# Designing a minibinder against a bacterial nucleotidyltransferase family protein

A proline flanked by two arginines marks this site on a bacterial nucleotidyltransferase family protein, setting a nonpolar ring between positive charges. The binder is a helical miniprotein of 71 residues.

Target sequence: MRATAALETANVAYAVVGGNAVAAWVGRVDEAAVRFTQDVDLLIARSDLEVSKAALEAAGFVYRPVASIDLFLDGPDARPRDAVHIVFAGEKVRADYPLPAPEVNESEPAGAFRVLHLDALVRMKLTSFRDKDRTHLRDLIDVGLVDETWRLRLPDDLGERLQSLLDNPDG

Starting binder: SETLREKLKREVKETVEFVSLDVTDKEARELLKVRENFNKKVTKASTYDDIMAVLEEAHSKIADYLLNKLF

Folding the sequences together gives this model.
Amino acid sequence: MRATAALETANVAYAVVGGNAVAAWVGRVDEAAVRFTQDVDLLIARSDLEVSKAALEAAGFVYRPVASIDLFLDGPDARPRDAVHIVFAGEKVRADYPLPAPEVNESEPAGAFRVLHLDALVRMKLTSFRDKDRTHLRDLIDVGLVDETWRLRLPDDLGERLQSLLDNPDG
Amino acid sequence: SETLREKLKREVKETVEFVSLDVTDKEARELLKVRENFNKKVTKASTYDDIMAVLEEAHSKIADYLLNKLF
């Protein structure tokens, strides 16, 4: 909320990713299926990091790089779970990930903020494929936003990951 | 003033303490082991390249906990 408003005021291109992006997409179909999250994940271009720091600091955030992860804290007592996490467009979050993060222009308006396109969001979640990502992917499947036909648009390894979730809807 | 080794030990300590705010007690104990292992390895490292490699190893393990809790 405050973070996205600060970036918009500074005319920084961004997209909401992660759990809040899943919540935005699921909420378009079934508000009762929305899974809430405390953290905020923002996709920006690395070339915009300095202007984003200035905008977020002007809004009261504190820049805190932690173990090669760029965070912005909302005050001195902020916990990691309340932090704004920065993801850099076109870069791999982990060196061993099969795909880099998407580009910022793979996004659309979603009310008060911009949200990553659904296809880019699904690719990100299939790339990281951690327990939380599988939960998010199942939420998208359960509301009918993602189905088996998506395999036609995915690299084979990511398509197999998606199929494993479709084959095991309960975990 | 601090030596490089002393500075890195302090920074890893502060990083582990921060990430530990949002993990289970079991995970906090594992992060403490990451810190202890870093302290041992950085004390034995004799070149800048070895020190940075040890630091990168510790950061990778800490980042895994942070990414699991945030994303």

All structures and changes in binding here are computed by a model, and none is measured. Each mutant makes one replacement in the working design, the best binder so far.

## 1. H59->N

Q: Binder H59, in helix 3, rests against target A67. Is H59->N a predicted gain, loss or wash?

A: A wash, so H59 stays. Asparagine also reaches target A67, suggesting that this contact does not need a ring.

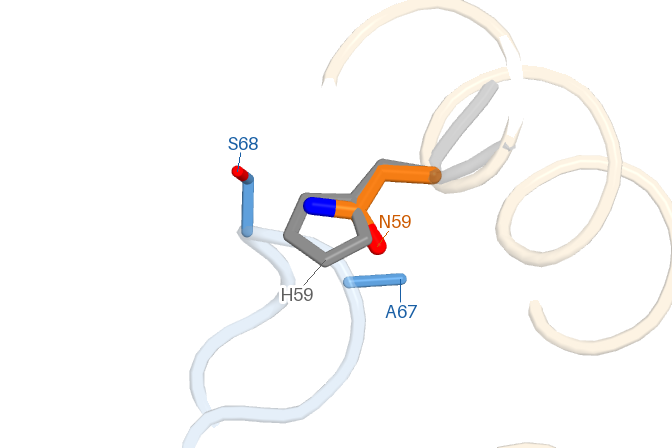
H59->N, with the old side chain in gray, the new one in orange and target A67 and S68 in blue. In every panel, a dashed line is a polar contact in that particular model; the text counts only contacts that most of the models share.

## 2. F18->L

Q: Binder F18, in helix 1, lies against target R64, V66, L71, L73, R79 and P80. Does F18->L improve predicted binding?

A: No, it is roughly neutral, and F18 stays. Leucine keeps only target R64 and P80, while polar contacts shift elsewhere. The lost packing does not explain the even result, though leucine may cover enough nonpolar surface.

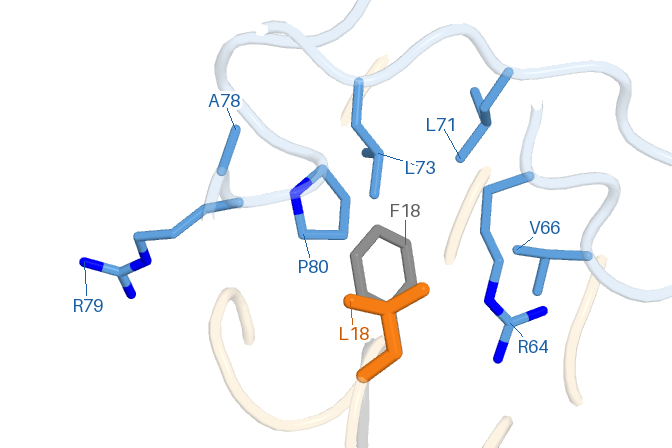
F18->L among target R64, V66, L71, L73, R79 and P80.

## 3. F18->N

Q: Binder F18 covers the patch around target V66, L71 and L73. How is F18->N expected to compare with the working design?

A: It probably underperforms and is dropped. The model cannot place this mutant reliably, so its contacts are unknown. A small polar amide plausibly suits this greasy patch poorly.

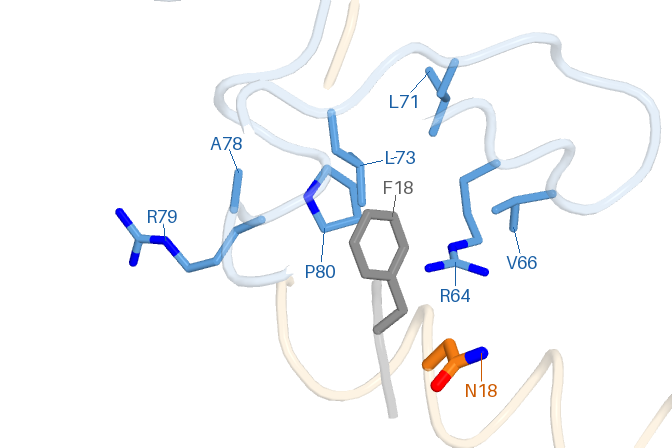
F18->N near target V66, L71, L73 and P80.

## 4. F18->I

Q: The ring of binder F18 spans target V66 and P80. Does F18->I sacrifice predicted binding strength?

A: Yes, so F18 remains. No dependable pose emerges. Since leucine is tolerated, shape may matter as well as hydrophobicity: isoleucine branches closer to the backbone.

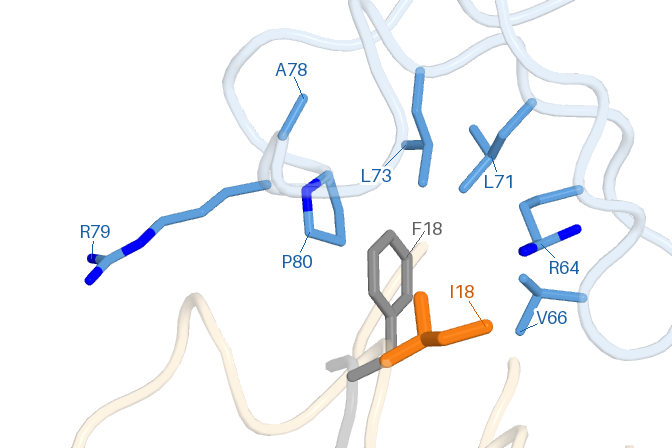
F18->I near target V66, L71, L73 and P80.

## 5. T15->D

Q: Binder T15, in helix 1, only grazes target V66. Is T15->D predicted to bind worse than the working design?

A: No, it is far better in the model, and D15 is carried forward. Aspartate forms a salt bridge with target R64, presses against V66 and hydrogen-bonds to the A67 backbone. Among other shifts, binder H59 gains a hydrogen bond to target S68. The likely benefit is that a nearly idle position now engages both a charge and a backbone.

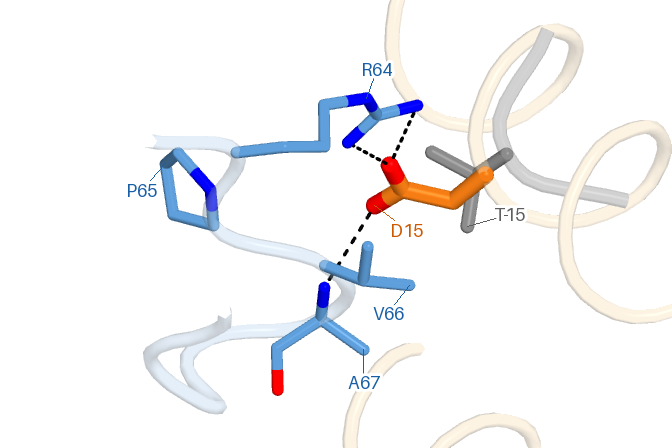
T15->D beside target R64, V66 and A67.

## 6. D64->P

Q: Binder D64, in helix 3, forms a salt bridge with target R94. Does the model call D64->P a gain, loss or wash?

A: A loss, so D64 stays. Proline touches target R94 but cannot pair with its charge, and binder S60 loses its hydrogen bonds to that arginine. Lacking a backbone NH, proline may also strain the helix.

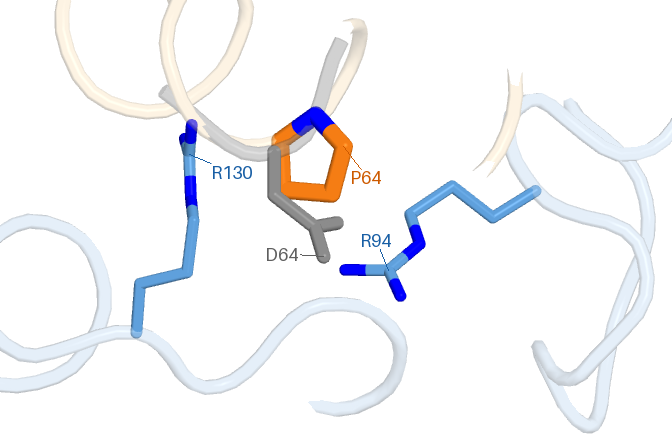
D64->P beside target R94 and R130.

## 7. L21->E

Q: Binder L21, in helix 1, leans on target P80, and its backbone hydrogen-bonds to target R79. Does L21->E improve modelled binding?

A: No, it makes it worse, and L21 stays. Glutamate finds no lasting partner despite the nearby arginines. Nonpolar contact with the proline seems more useful here than extra charge.

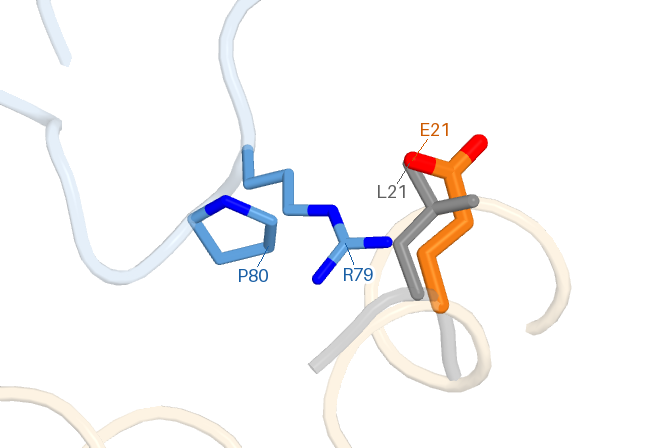
L21->E beside target R79 and P80.

## 8. A63->Q

Q: Binder A63, in helix 3, touches target I69. How is A63->Q predicted to fare against the working design?

A: It probably outperforms it, and Q63 is carried forward. Glutamine keeps the contact with target I69 and adds a hydrogen bond to the target A67 backbone. That added reach apparently outweighs a lost backbone hydrogen bond between binder S60 and target R94.

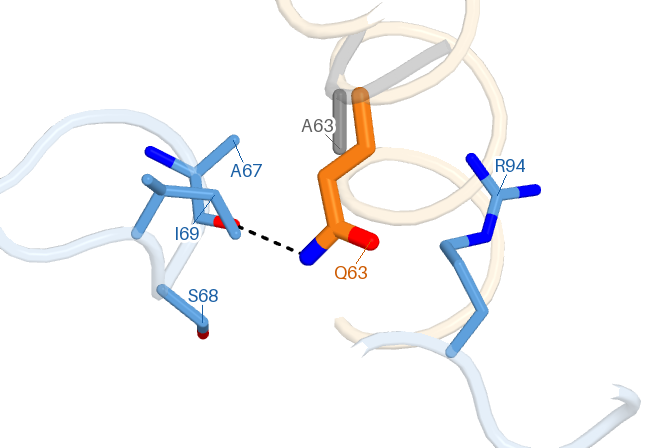
A63->Q among target A67, S68, I69 and R94.

## 9. F71->Q

Q: Binder F71, the last residue, contacts target D41, L71 and H85, and its backbone hydrogen-bonds to target R130. Does F71->Q sacrifice computed binding strength?

A: No, predicted strength is preserved, though F71 stays. Glutamine merely brushes target D39, D41, K125, K132, D133 and H136. The terminal ring may therefore contribute little, perhaps because chain ends are mobile.

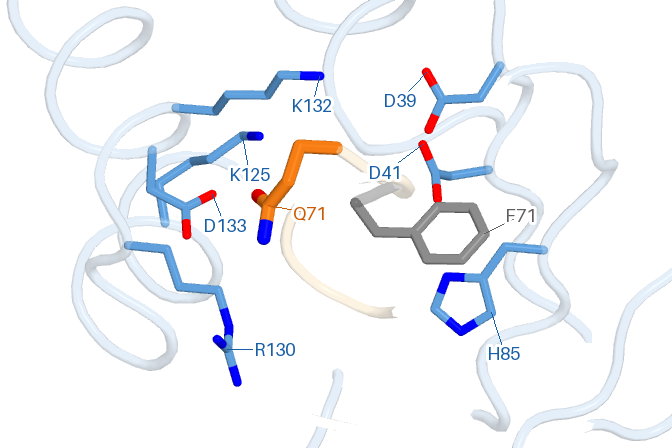
F71->Q among target D39, D41, H85, R130 and K132.

## 10. L70->Y

Q: Binder L70, in the tail, sits against target P80 and makes a backbone hydrogen bond to target K132. Is L70->Y expected to bind worse than the working design?

A: Yes, so L70 stays. Tyrosine keeps both contacts and also reaches target R81, which leaves the decline unexplained.

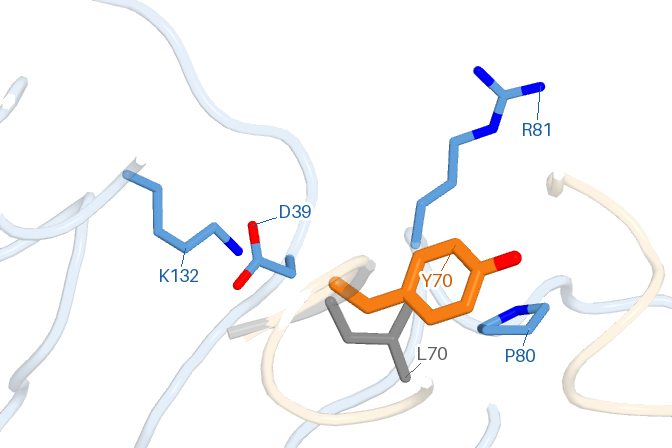
L70->Y near target P80, R81 and K132.

## 11. D22->W

Q: Binder D22, in helix 1, lies along target R79, P80 and R81, forming salt bridges with both arginines and a hydrogen bond to the R81 backbone. Is D22->W a predicted gain, loss or wash?

A: A loss, and D22 stays. Tryptophan rests on target R79 and P80 without those polar bonds, and binder L21 loses its contacts too. Bulk seems a poor substitute for a carboxylate between two positive charges.

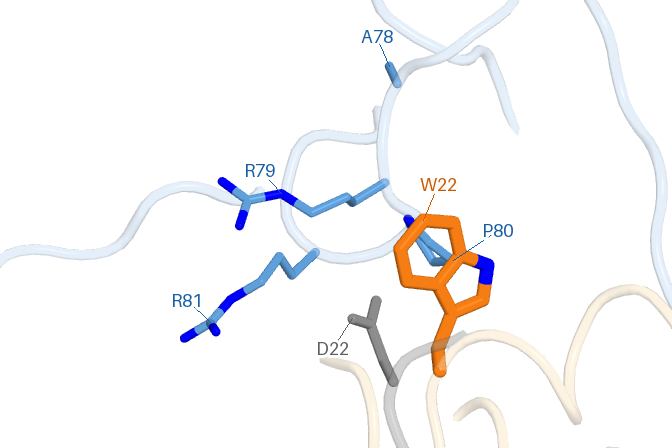
D22->W beside target R79, P80 and R81.

## 12. H59->I

Q: Binder H59 now touches target A67 and hydrogen-bonds to target S68. Does H59->I improve predicted binding?

A: No, it weakens it, so H59 stays. Isoleucine keeps target A67 but cannot bond to the serine. Together with the earlier tolerance of asparagine, this suggests a preference for polar side chains.

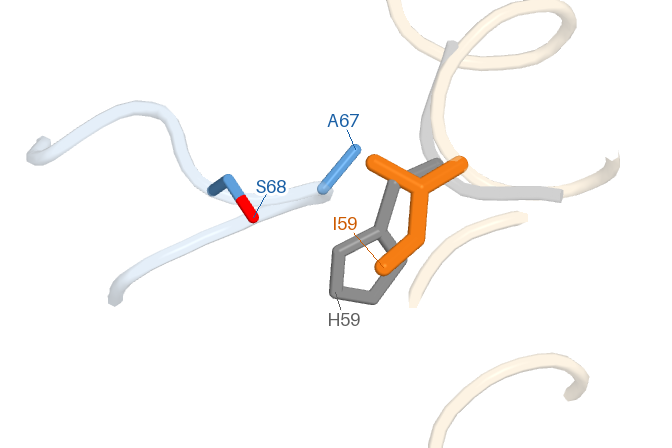
H59->I beside target A67 and S68.

## 13. L67->E

Q: Binder L67, in helix 3, lies against target R94, with a backbone hydrogen bond to target R130. How does L67->E compare with the working design in the model?

A: It probably underperforms and is set aside. Glutamate holds no stable contact with the target. Leucine likely uses the arginine's hydrocarbon stem, which an acid would suit poorly.

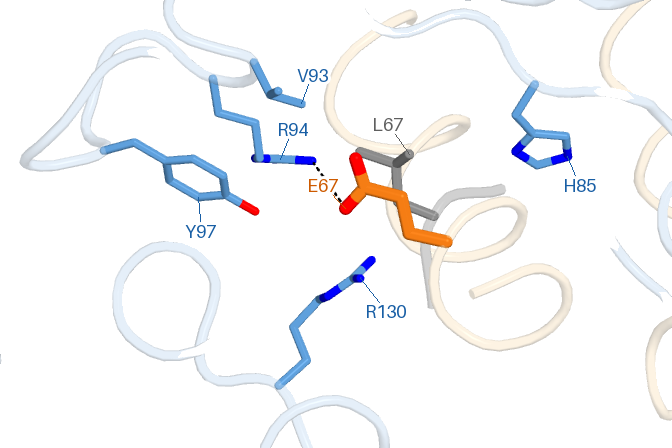
L67->E near target V93, R94 and R130.

## 14. F18->D

Q: Binder F18 now nestles among target V66, L71, L73, R79 and P80. Does F18->D sacrifice predicted binding strength?

A: Yes, by a large margin, and F18 stays. Aspartate forms a salt bridge with target R64 but gives up the ring's packing, and binder L21 and D22 both lose target P80. The new charge pair apparently cannot repay the loss of this hydrophobic cluster.

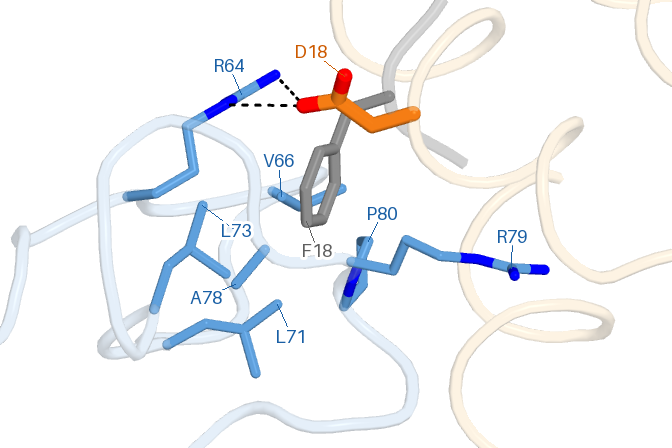
F18->D among target R64, V66, L71, L73 and P80.

## 15. D15->E

Q: Binder D15 pairs with target R64, touches V66 and bonds to the A67 backbone. Is D15->E predicted to bind worse than the working design?

A: Yes, so D15 stays. Glutamate keeps the contacts with target V66 and A67 but loses the salt bridge. Its extra methylene probably carries the charge out of position.

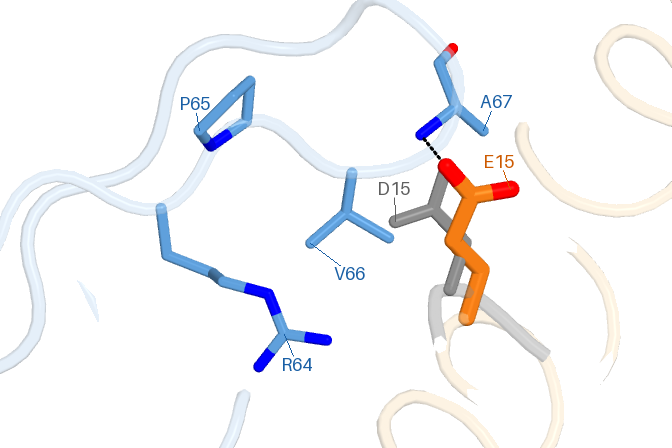
D15->E beside target R64, V66 and A67.

## 16. L70->K

Q: Binder L70 meets target P80 and, through its backbone, target K132. Is L70->K a computed gain, loss or wash?

A: A loss, and L70 remains. Lysine gives up both contacts and settles on target H85, which binder F71 no longer touches. As tyrosine also does worse, a medium-sized nonpolar side chain may fit best.

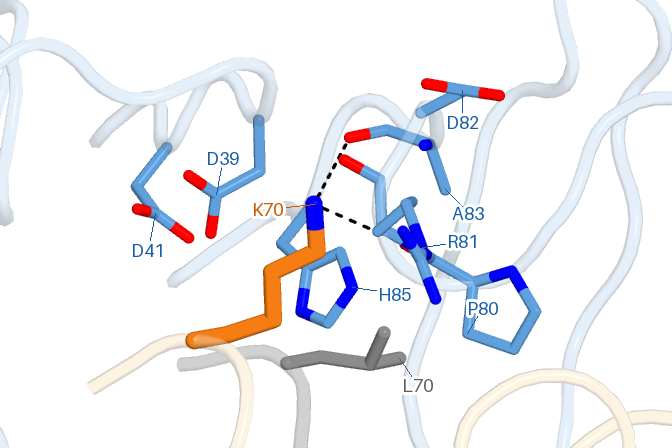
L70->K near target P80, R81 and H85.

## 17. I62->Y

Q: Binder I62, in helix 3, abuts target A67. Does I62->Y improve modelled binding?

A: No, it makes it far worse, so I62 stays. Tyrosine moves onto target V66. Binder D15 and Q63 lose their hydrogen bonds to the target A67 backbone, and binder H59 loses its bond to target S68, although Q63 gains one there. The larger ring probably disturbs the fit around this target loop.

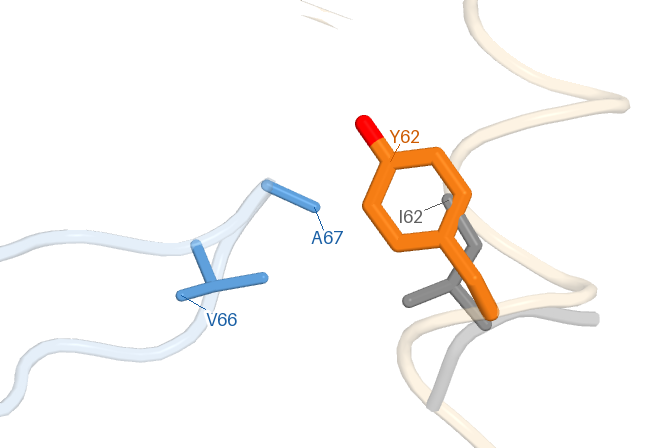
I62->Y beside target V66 and A67.

## 18. K69->I

Q: Binder K69, at the end of helix 3, makes only a backbone hydrogen bond to target K132. How is K69->I expected to compare with the working design?

A: It probably outperforms it and is carried forward. Isoleucine keeps that bond and adds packing against target P80 and R81, while binder S60 and Q63 gain hydrogen bonds to target R94. The added nonpolar contact may help, as may removing a positive charge near target R81 and K132.

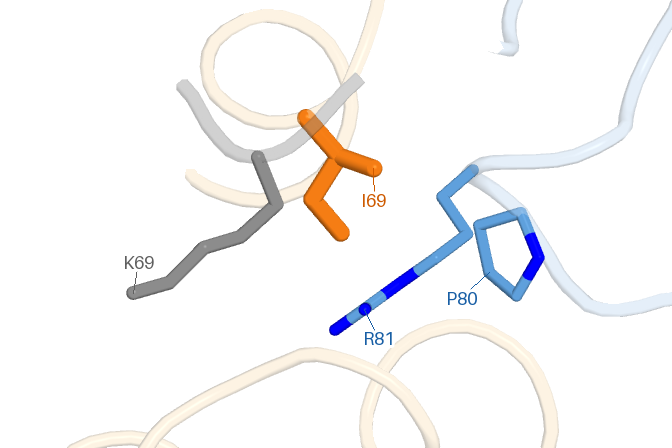
K69->I beside target P80 and R81.

## What this target wants from a binder

The best design combines T15->D, A63->Q and K69->I. It is predicted to bind far better than the start, and its interface is modelled with confidence.

Final binder: SETLREKLKREVKEDVEFVSLDVTDKEARELLKVRENFNKKVTKASTYDDIMAVLEEAHSKIQDYLLNILF

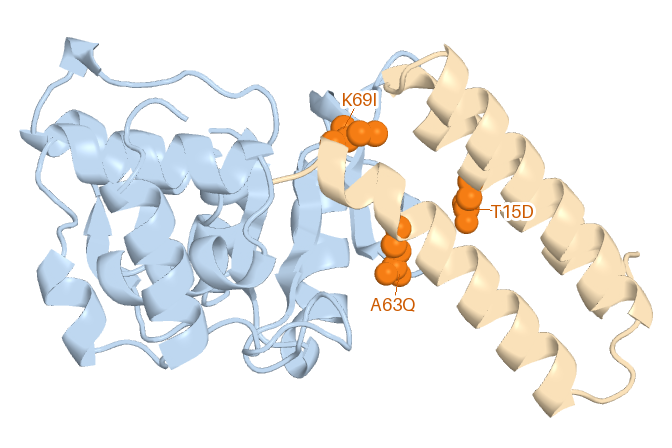
The final complex, with the target in pale blue, the binder in pale orange and the side chains that differ from the start as orange spheres.

On binder helix 1, the predictions favor a hydrophobic center flanked by short acids. Phenylalanine at 18, or leucine in the starting design, joins L21 against target P80. Aspartate at 15 pairs with target R64, and aspartate at 22 with target R79 and R81.

On binder helix 3, they favor a polar residue at 59, isoleucine at 62 and glutamine at 63 around target A67, with aspartate at 64 facing target R94. Aliphatic side chains suit binder positions 67, 69 and 70, while position 71 accepts either phenylalanine or glutamine.

The predictions argue against acids at binder positions 18, 21 and 67, even with arginines nearby. They also disfavor asparagine or isoleucine at 18, a longer acid at 15, isoleucine at 59, proline at 64, lysine at 70 and bulky aromatics at 22, 62 and 70.